The target is a winged helix-turn-helix transcriptional regulator from Actinomycetes, and the binder is an 89-residue miniprotein.

Target sequence: MTSEELLAVLAAVGHAQRLRIIAELSGGRMYVSELARRLGVSRPLLYMHLERLEKAGLVAGNLELSEDGKALKYFELAPFDLHVNIDTILAAVRADEAADDAAPSERAGGEAPADRQGPEDVKGKRT
Starting binder design: SLRRIFRRFMREFRRAYREGLRAGNEEDIEDFLARFVVRFFDKYAGEDDELERKFEEVLNRVFGEEDDDEDYEEIFERFLEAIEEAFFN

Modelled complex:
Amino acid sequence: MTSEELLAVLAAVGHAQRLRIIAELSGGRMYVSELARRLGVSRPLLYMHLERLEKAGLVAGNLELSEDGKALKYFELAPFDLHVNIDTILAAVRADEAADDAAPSERAGGEAPADRQGPEDVKGKRT
Amino acid sequence: SLRRIFRRFMREFRRAYREGLRAGNEEDIEDFLARFVVRFFDKYAGEDDELERKFEEVLNRVFGEEDDDEDYEEIFERFLEAIEEAFFN
Repeated sequence: MTSEELLAVLAAVGHAQRLRIIAELSGGRMYVSELARRLGVSRPLLYMHLERLEKAGLVAGNLELSEDGKALKYFELAPFDLHVNIDTILAAVRADEAADDAAPSERAGGEAPADRQGPEDVKGKRT
Repeated sequence: SLRRIFRRFMREFRRAYREGLRAGNEEDIEDFLARFVVRFFDKYAGEDDELERKFEEVLNRVFGEEDDDEDYEEIFERFLEAIEEAFFN
């Protein structure tokens, strides 16, 4: 897990309302309207929180048809188990360093003037 | 500057919102607003907790007071005015 990934998850759970959303969803999936009602927040604010949780991979949204054919959106927890300690932090920093060493900015499995050398040409010996 | 970026963002939001209303599609308008606001924070505010809290307060106030007899265009205009007042006076 990179520092960026760790920070995204920590930011997602680092809000009281988002913790409450996770707790409500622990009992099963729930429609957005019911979530908003239970939390006492407006729907746009709830959608903001759900977007942040979903981008971090902690919830997933889906559509379902109601009795009268309207699309209703619901959310459910995605599985996660987060342990944060000094080893987690050191591993994230080490993963960042490994990524920097392995990809000296522009090479991947292809290039872009391709997808080959990025905009620079020569790496090390390179751009 | 922050002030210029806010004005550009709000202008683009107003345009996109008006285009959606002309098409007669009001589905997911609240989701649309939320995604616009998240995109704004992602581009530009990052981890500014006070700025985010201000947006949350305005969202709850404007949309928490809305009832079924109010036009969404009027609600969004009130939202835009409230945002401008909260951040730029």

Every structure here is computed, not measured, and each gain or loss in binding reflects how a structure prediction model scores that variant's interface.

In helix 3 of the binder, one mutant combines glutamate 52 to arginine with phenylalanine 63 to leucine. Does it improve on the starting design?

Prediction: The double mutant comes out behind in the prediction, so the starting design remains the best design so far. The binder's Glu52 had formed salt bridges with the target's Arg18 and Arg52, while Phe63 packed against the target's Pro44. The mutant's pose is too uncertain for new contacts to be read. A likely reason is that an arginine at binder position 52 brings positive charge towards two target arginines. What the leucine contributes can't be separated out.

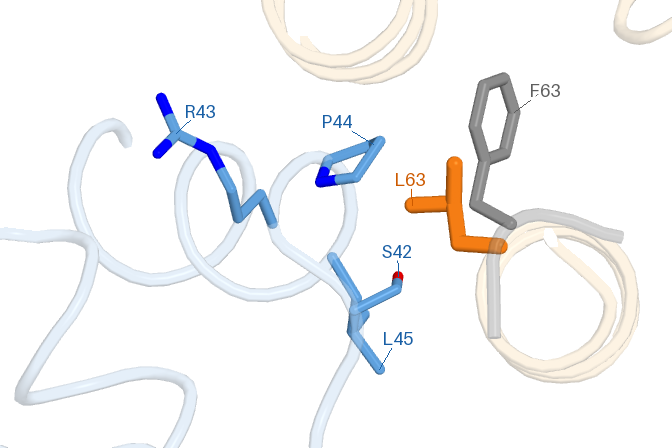
Phenylalanine 63 to leucine, laid onto the earlier design's pose, with the old side chain gray, the new one orange and the target's Ser42, Arg43, Pro44 and Leu45 blue. The close-ups each come from a single predicted structure, whose polar contacts are dashed; the discussion ignores those that don't recur across predictions.

Now consider helix 2, with glutamate 30 to lysine and valine 38 to isoleucine made together. Which way does binding move?

Prediction: This pair brings a predicted loss, and the best design so far is unchanged. Glu30 had paired its charge with the target's Arg43 and also touched Pro44 and Tyr47; Val38 had packed on the target's Met48 and Glu51. The model offers no reliable pose for the mutant. Lysine probably repels Arg43 where glutamate attracted it, though the isoleucine may also play a part.

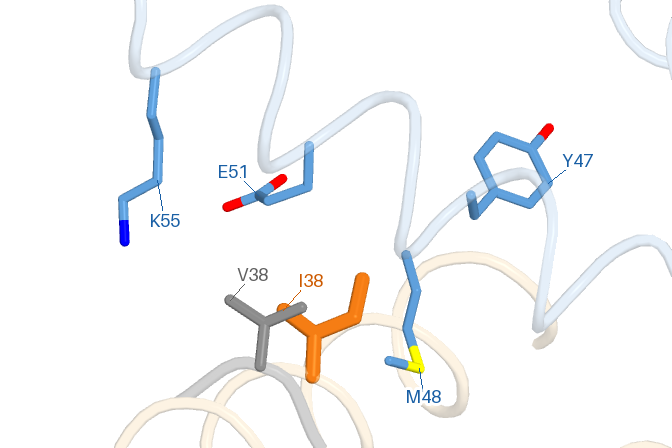
Valine 38 to isoleucine, laid onto the earlier design's pose, near the target's Tyr47, Met48, Glu51 and Lys55.

Suppose aspartate 42, in helix 2, becomes arginine while aspartate 49, in helix 3, becomes glutamate. Is the result ahead or behind?

Prediction: It comes out ahead in the prediction, and both substitutions are carried forward. Asp42 had bridged to the target's Arg52 and Lys55. In a shifted pose, Arg42 instead bridges to the target's Glu51, despite lying close to the like-charged Arg52. Glu49 makes only slight contact with the target's Ala11 and Arg52, where Asp49 had no steady contact. Elsewhere, the binder's Asp28 and Asp31 gain salt bridges with the target's Arg43, while Ala34 and Val37 leave Met48. The new charge pairs may outweigh that lost packing, but the two substitutions can't be credited separately.

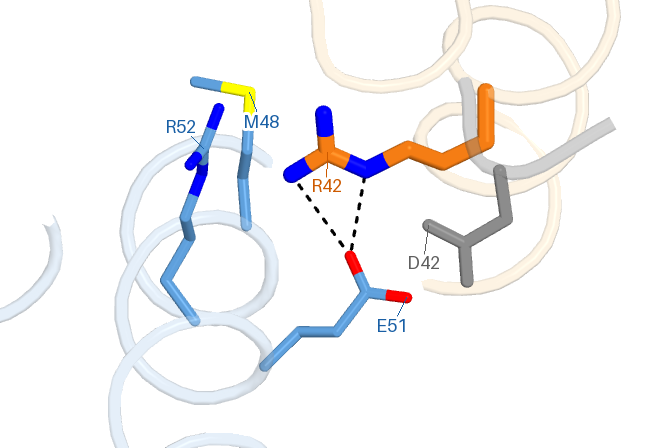
Aspartate 42 to arginine, with the old binder laid onto the new pose, near the target's Met48, Glu51 and Arg52.

The next mutant has alanine 34 to leucine in helix 2 and glutamate 56 to lysine in helix 3. What happens to the interface?

Prediction: The pair is predicted to impair binding severely, so neither substitution is kept. Ala34 had packed on the target's Arg43, Pro44 and Tyr47. Glu56 had hydrogen-bonded to the target's His15 and packed on Leu45 and Met48. No trustworthy pose emerges for the mutant. Leucine is much bulkier than alanine and may not fit among three target residues, but the lysine could be equally to blame.

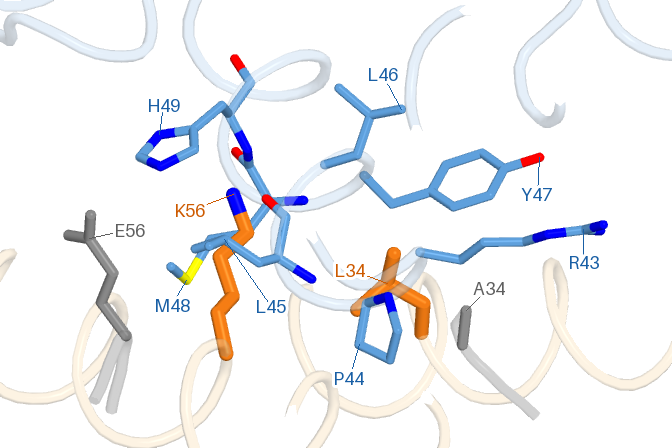
Alanine 34 to leucine and glutamate 56 to lysine, laid onto the earlier design's pose, near target residues including Arg43, Pro44, Leu45, Tyr47 and Met48.

How does the design respond to aspartate 31 to glutamine, in helix 2, combined with glutamate 56 to lysine, in helix 3?

Prediction: It underperforms in silico by a wide margin, and the best design so far stands. Asp31 had bridged to the target's Arg43 and packed on Tyr47, while Glu56 had held its hydrogen bond to His15 and its packing on Leu45 and Met48. The replacements' contacts are unknown because the predicted pose isn't dependable. Glutamine is neutral, so it can't replace the charge pairing with Arg43; this may explain part of the loss, with lysine 56 a second suspect.

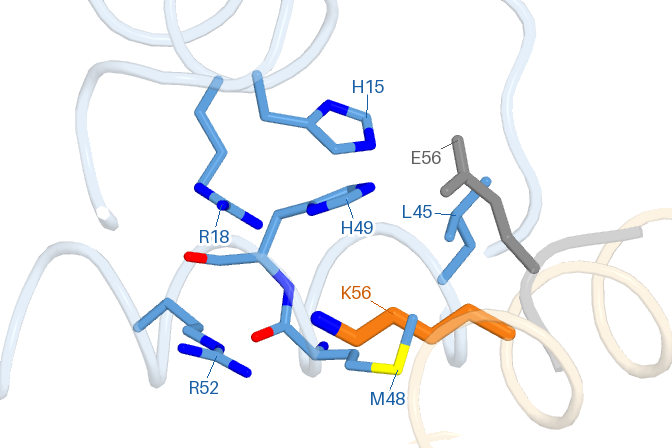
Glutamate 56 to lysine, laid onto the earlier design's pose, near the target's His15, Arg18, Leu45, Met48, His49 and Arg52.

What if aspartate 31 in helix 2 becomes threonine, and leucine 59 in helix 3 becomes arginine?

Prediction: A large predicted loss follows, and the mutant is set aside. Asp31 had supplied the salt bridge to the target's Arg43 and packing on Tyr47; Leu59 had packed on the target's Pro44 and Leu45. The model can't place the mutant with confidence. Arginine's charge probably suits that greasy contact poorly, though threonine also removes a charge at position 31, so the blame is shared.

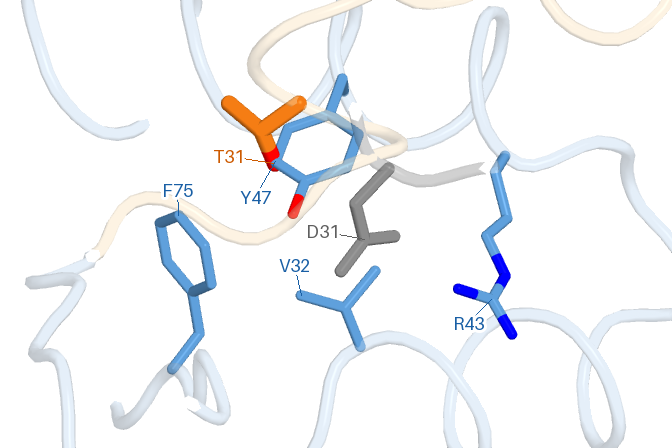
Aspartate 31 to threonine, laid onto the earlier design's pose, near the target's Val32, Arg43, Tyr47 and Phe75.

Helix 2 now takes two substitutions: aspartate 31 to tyrosine and arginine 42 to valine. Does an aromatic and a greasy residue help here?

Prediction: The mutant comes out behind in the prediction, leaving the best design so far in place. Asp31 had bridged to the target's Arg43 and packed on Tyr47. Arg42 had bridged to the target's Glu51, with Arg52 a like-charged neighbor. The new pose can't be trusted, so neither replacement's contacts are known. Both new side chains are uncharged, and losing two charge pairings at once is a plausible cause.

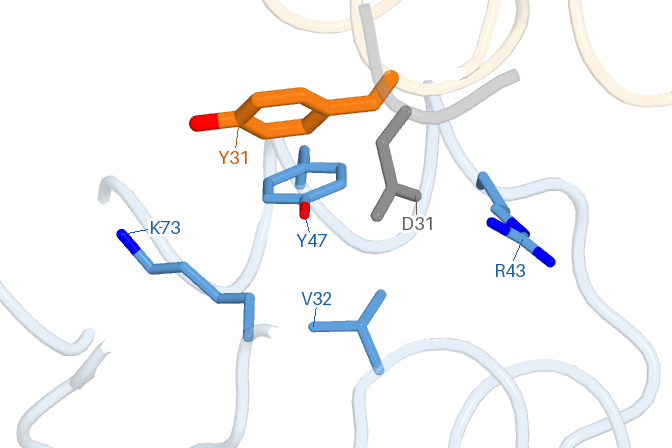
Aspartate 31 to tyrosine, laid onto the earlier design's pose, near the target's Val32, Arg43, Tyr47 and Lys73.

Take glutamate 47 to arginine, in the loop before helix 3, together with glutamate 52 to aspartate, in that helix. How does this mutant fare?

Prediction: It falls far behind in the prediction, and nothing is carried forward. Glu47 had bridged to the target's Lys55, and its backbone had hydrogen-bonded to the target's Arg52. Glu52 had bridged to the target's Arg18 and Arg52 and packed on Met48. No firm pose is available for the mutant. Arginine 47 probably repels Lys55; aspartate 52 keeps its charge on a shorter side chain, and its share of the loss is unresolved.

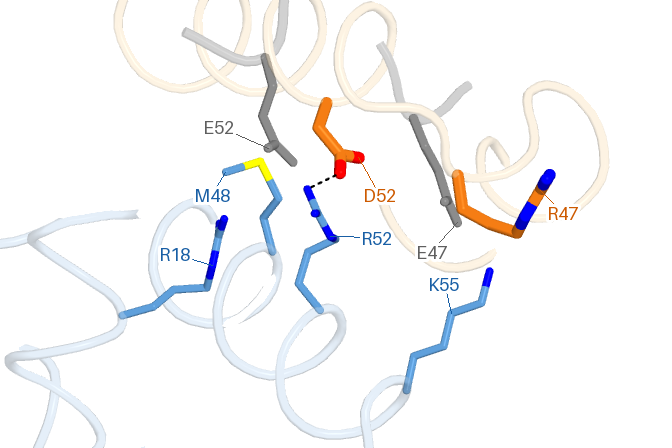
Glutamate 47 to arginine and glutamate 52 to aspartate, near the target's Arg18, Met48, Arg52 and Lys55.

Helix 3 is tested again with glutamate 49 to aspartate and leucine 59 to arginine. Is binding helped or hurt?

Prediction: Binding is hurt, with a large predicted loss, and the best design so far keeps both original residues. Glu49 had only grazed the target's Ala11 and Arg52, whereas Leu59 had packed on Pro44 and Leu45. The mutant's contacts are unreadable without a reliable pose. Since aspartate preserves the charge at a lightly used position, arginine 59 looks the likelier culprit, but this pair doesn't prove it.

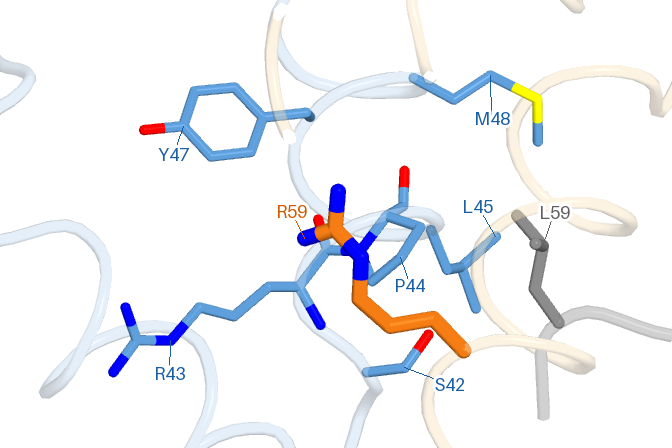
Leucine 59 to arginine, laid onto the earlier design's pose, near the target's Ser42, Arg43, Pro44, Leu45, Tyr47 and Met48.

A single substitution isolates one helix 3 position: glutamate 52 to serine. How much does this residue matter?

Prediction: It matters a great deal, for the mutant is far behind in the prediction and is dropped. Glu52 had bridged to the target's Arg18 and Arg52 while packing on Met48. The model finds no convincing pose with serine. Being short and neutral, serine can't form those salt bridges, which probably accounts for the loss.

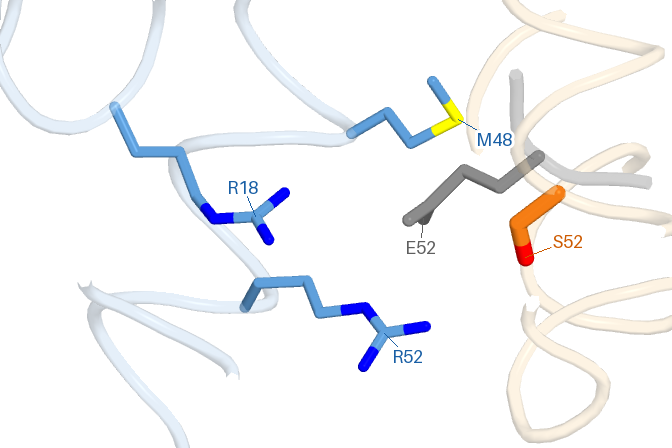
Glutamate 52 to serine, laid onto the earlier design's pose, near the target's Arg18, Met48 and Arg52.

Back in helix 2, glutamate 30 to glutamine is paired with alanine 34 to glycine. What does the model make of it?

Prediction: The pair outperforms the previous best in silico, and both substitutions are kept. Glu30 had bridged to the target's Arg43; Gln30 instead hydrogen-bonds to that residue's backbone and packs on both Arg43 and Pro44. Ala34 had packed on Arg43, Pro44 and Tyr47, while Gly34 only lightly meets the last two. The pose shifts, with Asp31 gaining a hydrogen bond to the target's Tyr47 and Val37 packing on Met48, although Val38 leaves Pro44 and Met48. Glycine's small size may make room for this shift, but the gain belongs to the pair.

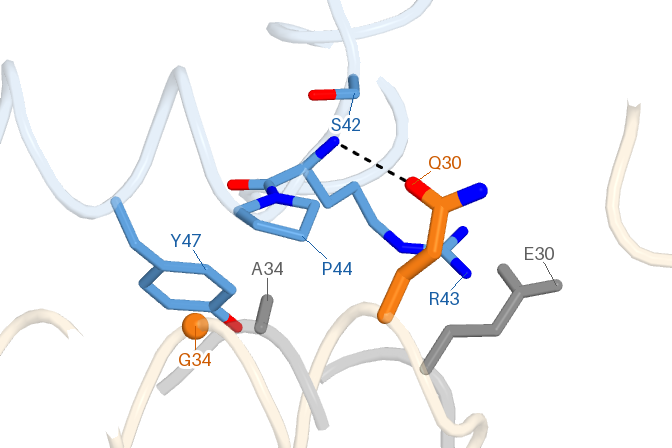
Glutamate 30 to glutamine and alanine 34 to glycine, near the target's Ser42, Arg43, Pro44 and Tyr47.

Only valine 37, in helix 2, changes next, to serine. Can a small polar residue stand in?

Prediction: Not according to the model: the mutant comes out behind, and valine stays. Val37 had packed on the target's Met48, and Ser37 makes no steady contact. Val38 moves onto Met48, but the binder's Glu52 loses its bridge to the target's Arg18 and Arg42 lies close to the like-charged Arg52. Serine's smaller, polar side chain is probably a poor partner for greasy Met48.

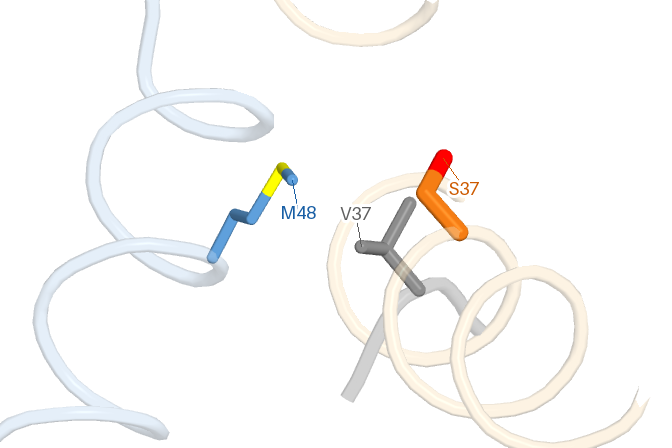
Valine 37 to serine, near the target's Met48.

Phenylalanine 55 to methionine is another lone substitution, this time in helix 3. Does swapping an aromatic ring for a flexible chain matter?

Prediction: It brings a large predicted gain, and methionine 55 joins the best design so far. Both the old and the new residue pack on the target's Met48, so the listed contacts don't explain the size of the effect. Methionine's flexibility may let it settle better against another methionine, but that is only a possibility.

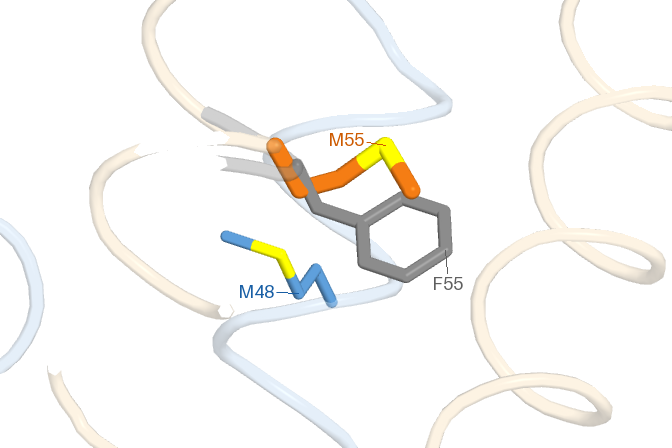
Phenylalanine 55 to methionine, near the target's Met48.

Leucine 33 to isoleucine, in helix 2, changes only the shape of a greasy side chain. Is there any effect?

Prediction: The two designs come out about level, so leucine is retained. Both residues pack on the target's Pro44. Their similar size and greasiness probably make them interchangeable here.

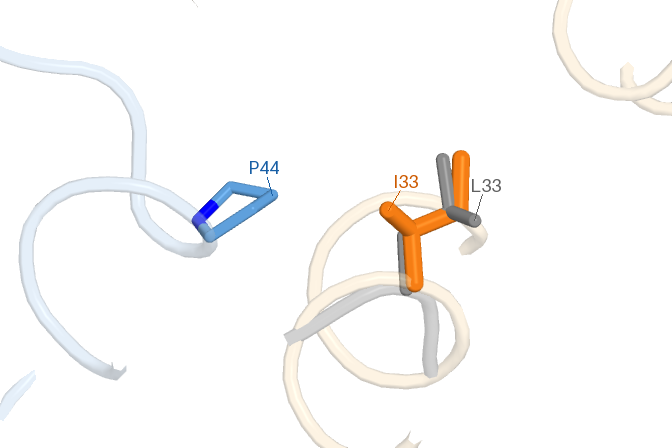
Leucine 33 to isoleucine, near the target's Pro44.

Consider phenylalanine 41 to methionine, in helix 2, with aspartate 48 to asparagine, in the following loop. Does the balance tip?

Prediction: It barely moves; the mutant is predicted to bind about as well, and the best design so far is unchanged. Residue 41 packs on the target's Met48 before and after, and residue 48 has no steady target contact either way. The binder's Glu56 gains a hydrogen bond to the target's His49, while Leu33 loses Pro44 and Arg42 loses its packing on Glu51. Preserving the greasy contact at position 41 may explain the even result.

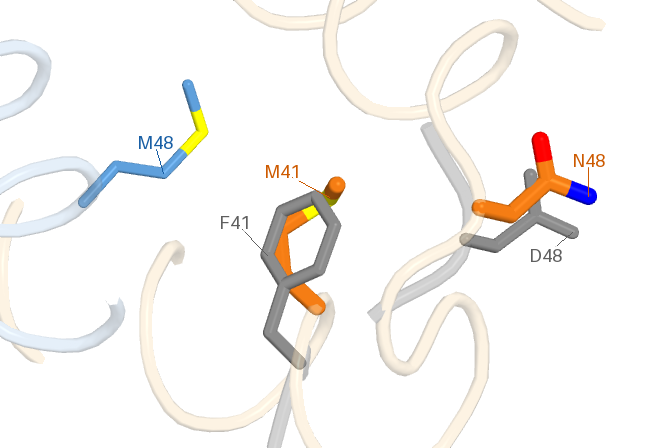
Phenylalanine 41 to methionine and aspartate 48 to asparagine, near the target's Met48.

The same substitution at position 41, phenylalanine to methionine, now accompanies glutamate 47 to glycine in the loop. What changes?

Prediction: Again there is no real predicted change, and neither substitution is adopted. Met41 still packs on the target's Met48. Glu47 had packed on the target's Arg52, and Gly47 meets that residue through a backbone hydrogen bond. Leu33 loses Pro44, and Arg42 loses its packing on Glu51. The backbone bond may compensate for the missing side chain.

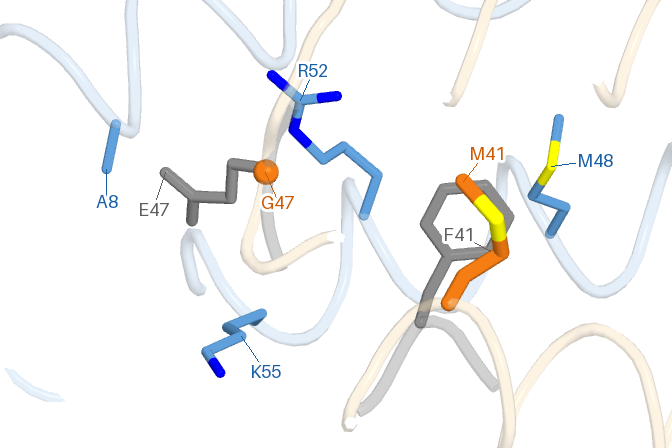
Phenylalanine 41 to methionine and glutamate 47 to glycine, near the target's Ala8, Met48, Arg52 and Lys55.

In helix 2, glycine 34 to alanine is combined with valine 38 to isoleucine. Does a little more bulk pay off?

Prediction: No, the mutant comes out far behind, and both original residues stay. Gly34 had lightly met the target's Pro44 and Tyr47, while Ala34 packs on Pro44. Val38 had packed on Tyr47 and Glu51; Ile38 packs on Tyr47 and Met48. These contacts look respectable and don't account for so large a loss. Added bulk may crowd the helix, but the pair leaves open which residue is responsible.

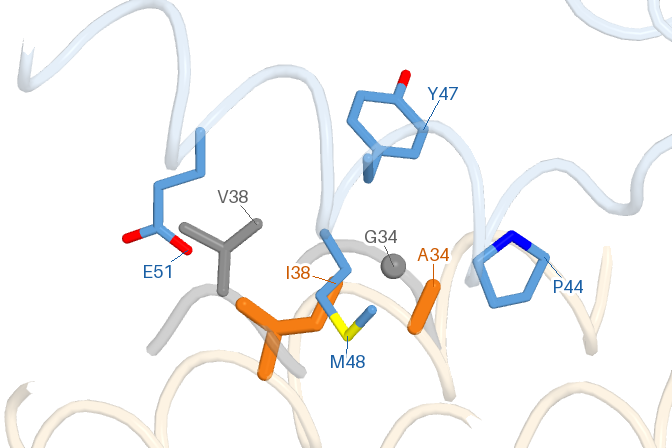
Glycine 34 to alanine and valine 38 to isoleucine, near the target's Pro44, Tyr47, Met48 and Glu51.

Finally for the loop, aspartate 48 to asparagine is made alone. Does removing this charge have consequences?

Prediction: None worth noting: the mutant scores about the same, and aspartate is kept. Neither residue has a steady contact with the target, which probably explains the indifference.

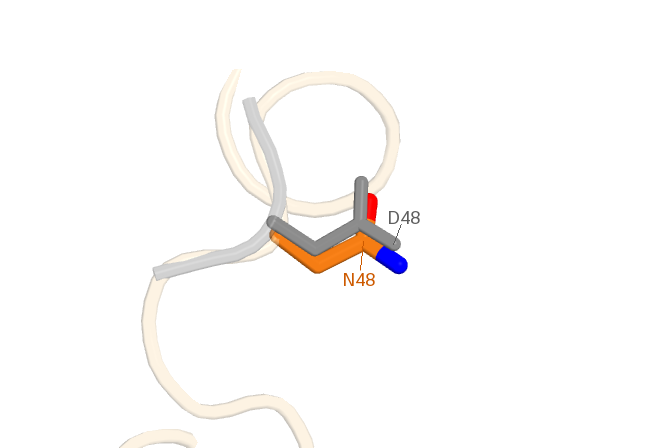
Aspartate 48 to asparagine, with no target residue close enough to be drawn.

The best design overall carries five substitutions: aspartate 42 to arginine, aspartate 49 to glutamate, glutamate 30 to glutamine, alanine 34 to glycine and phenylalanine 55 to methionine. Its predicted gain over the starting design is large, and its modelled interface is confident.

Final binder design: SLRRIFRRFMREFRRAYREGLRAGNEEDIQDFLGRFVVRFFRKYAGEDEELERKMEEVLNRVFGEEDDDEDYEEIFERFLEAIEEAFFN

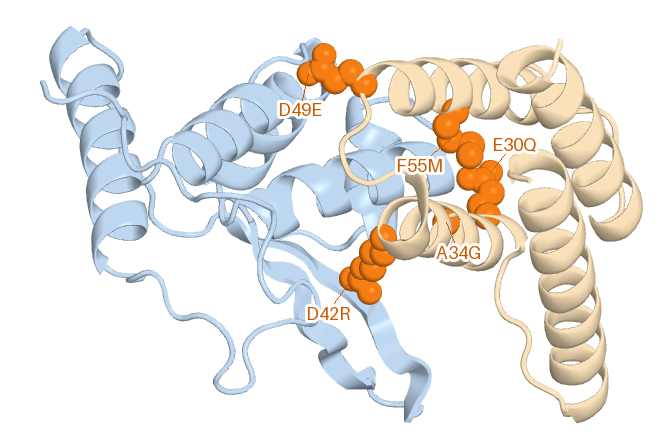
The whole final complex, with the target pale blue, the binder pale orange and the side chains that differ from the start shown as orange spheres.

What does this target want from a binder? The predictions favor matching charge first. Position 52 calls for glutamate, facing the target's Arg18 and Arg52: serine alone causes a large predicted loss, and arginine and aspartate also appear in losing pairs. Aspartate at 31 suits the target's Arg43, though its replacements were never tested alone. Arginine at 42 can answer the target's Glu51, but its gain came alongside glutamate 49.

Greasy side chains belong against the target's Pro44, Leu45 and Met48. Position 37 favors valine over serine, and 55 clearly favors methionine over phenylalanine. Leucine and isoleucine look equivalent at 33, and phenylalanine and methionine seem so at 41. Leucine at 59 appears worth keeping, since both pairs containing arginine there fall far behind.

Glutamine at 30 and glycine at 34 are favored as a pair, and bulkier residues at 34 appear only in losing pairs. Glutamate at 56 also looks valuable, with the same caution. Position 48 tolerates a change.

The things to avoid are positive charge facing the target's arginines without an acidic partner nearby, polar or charged groups on the greasy patch, and extra bulk at position 34.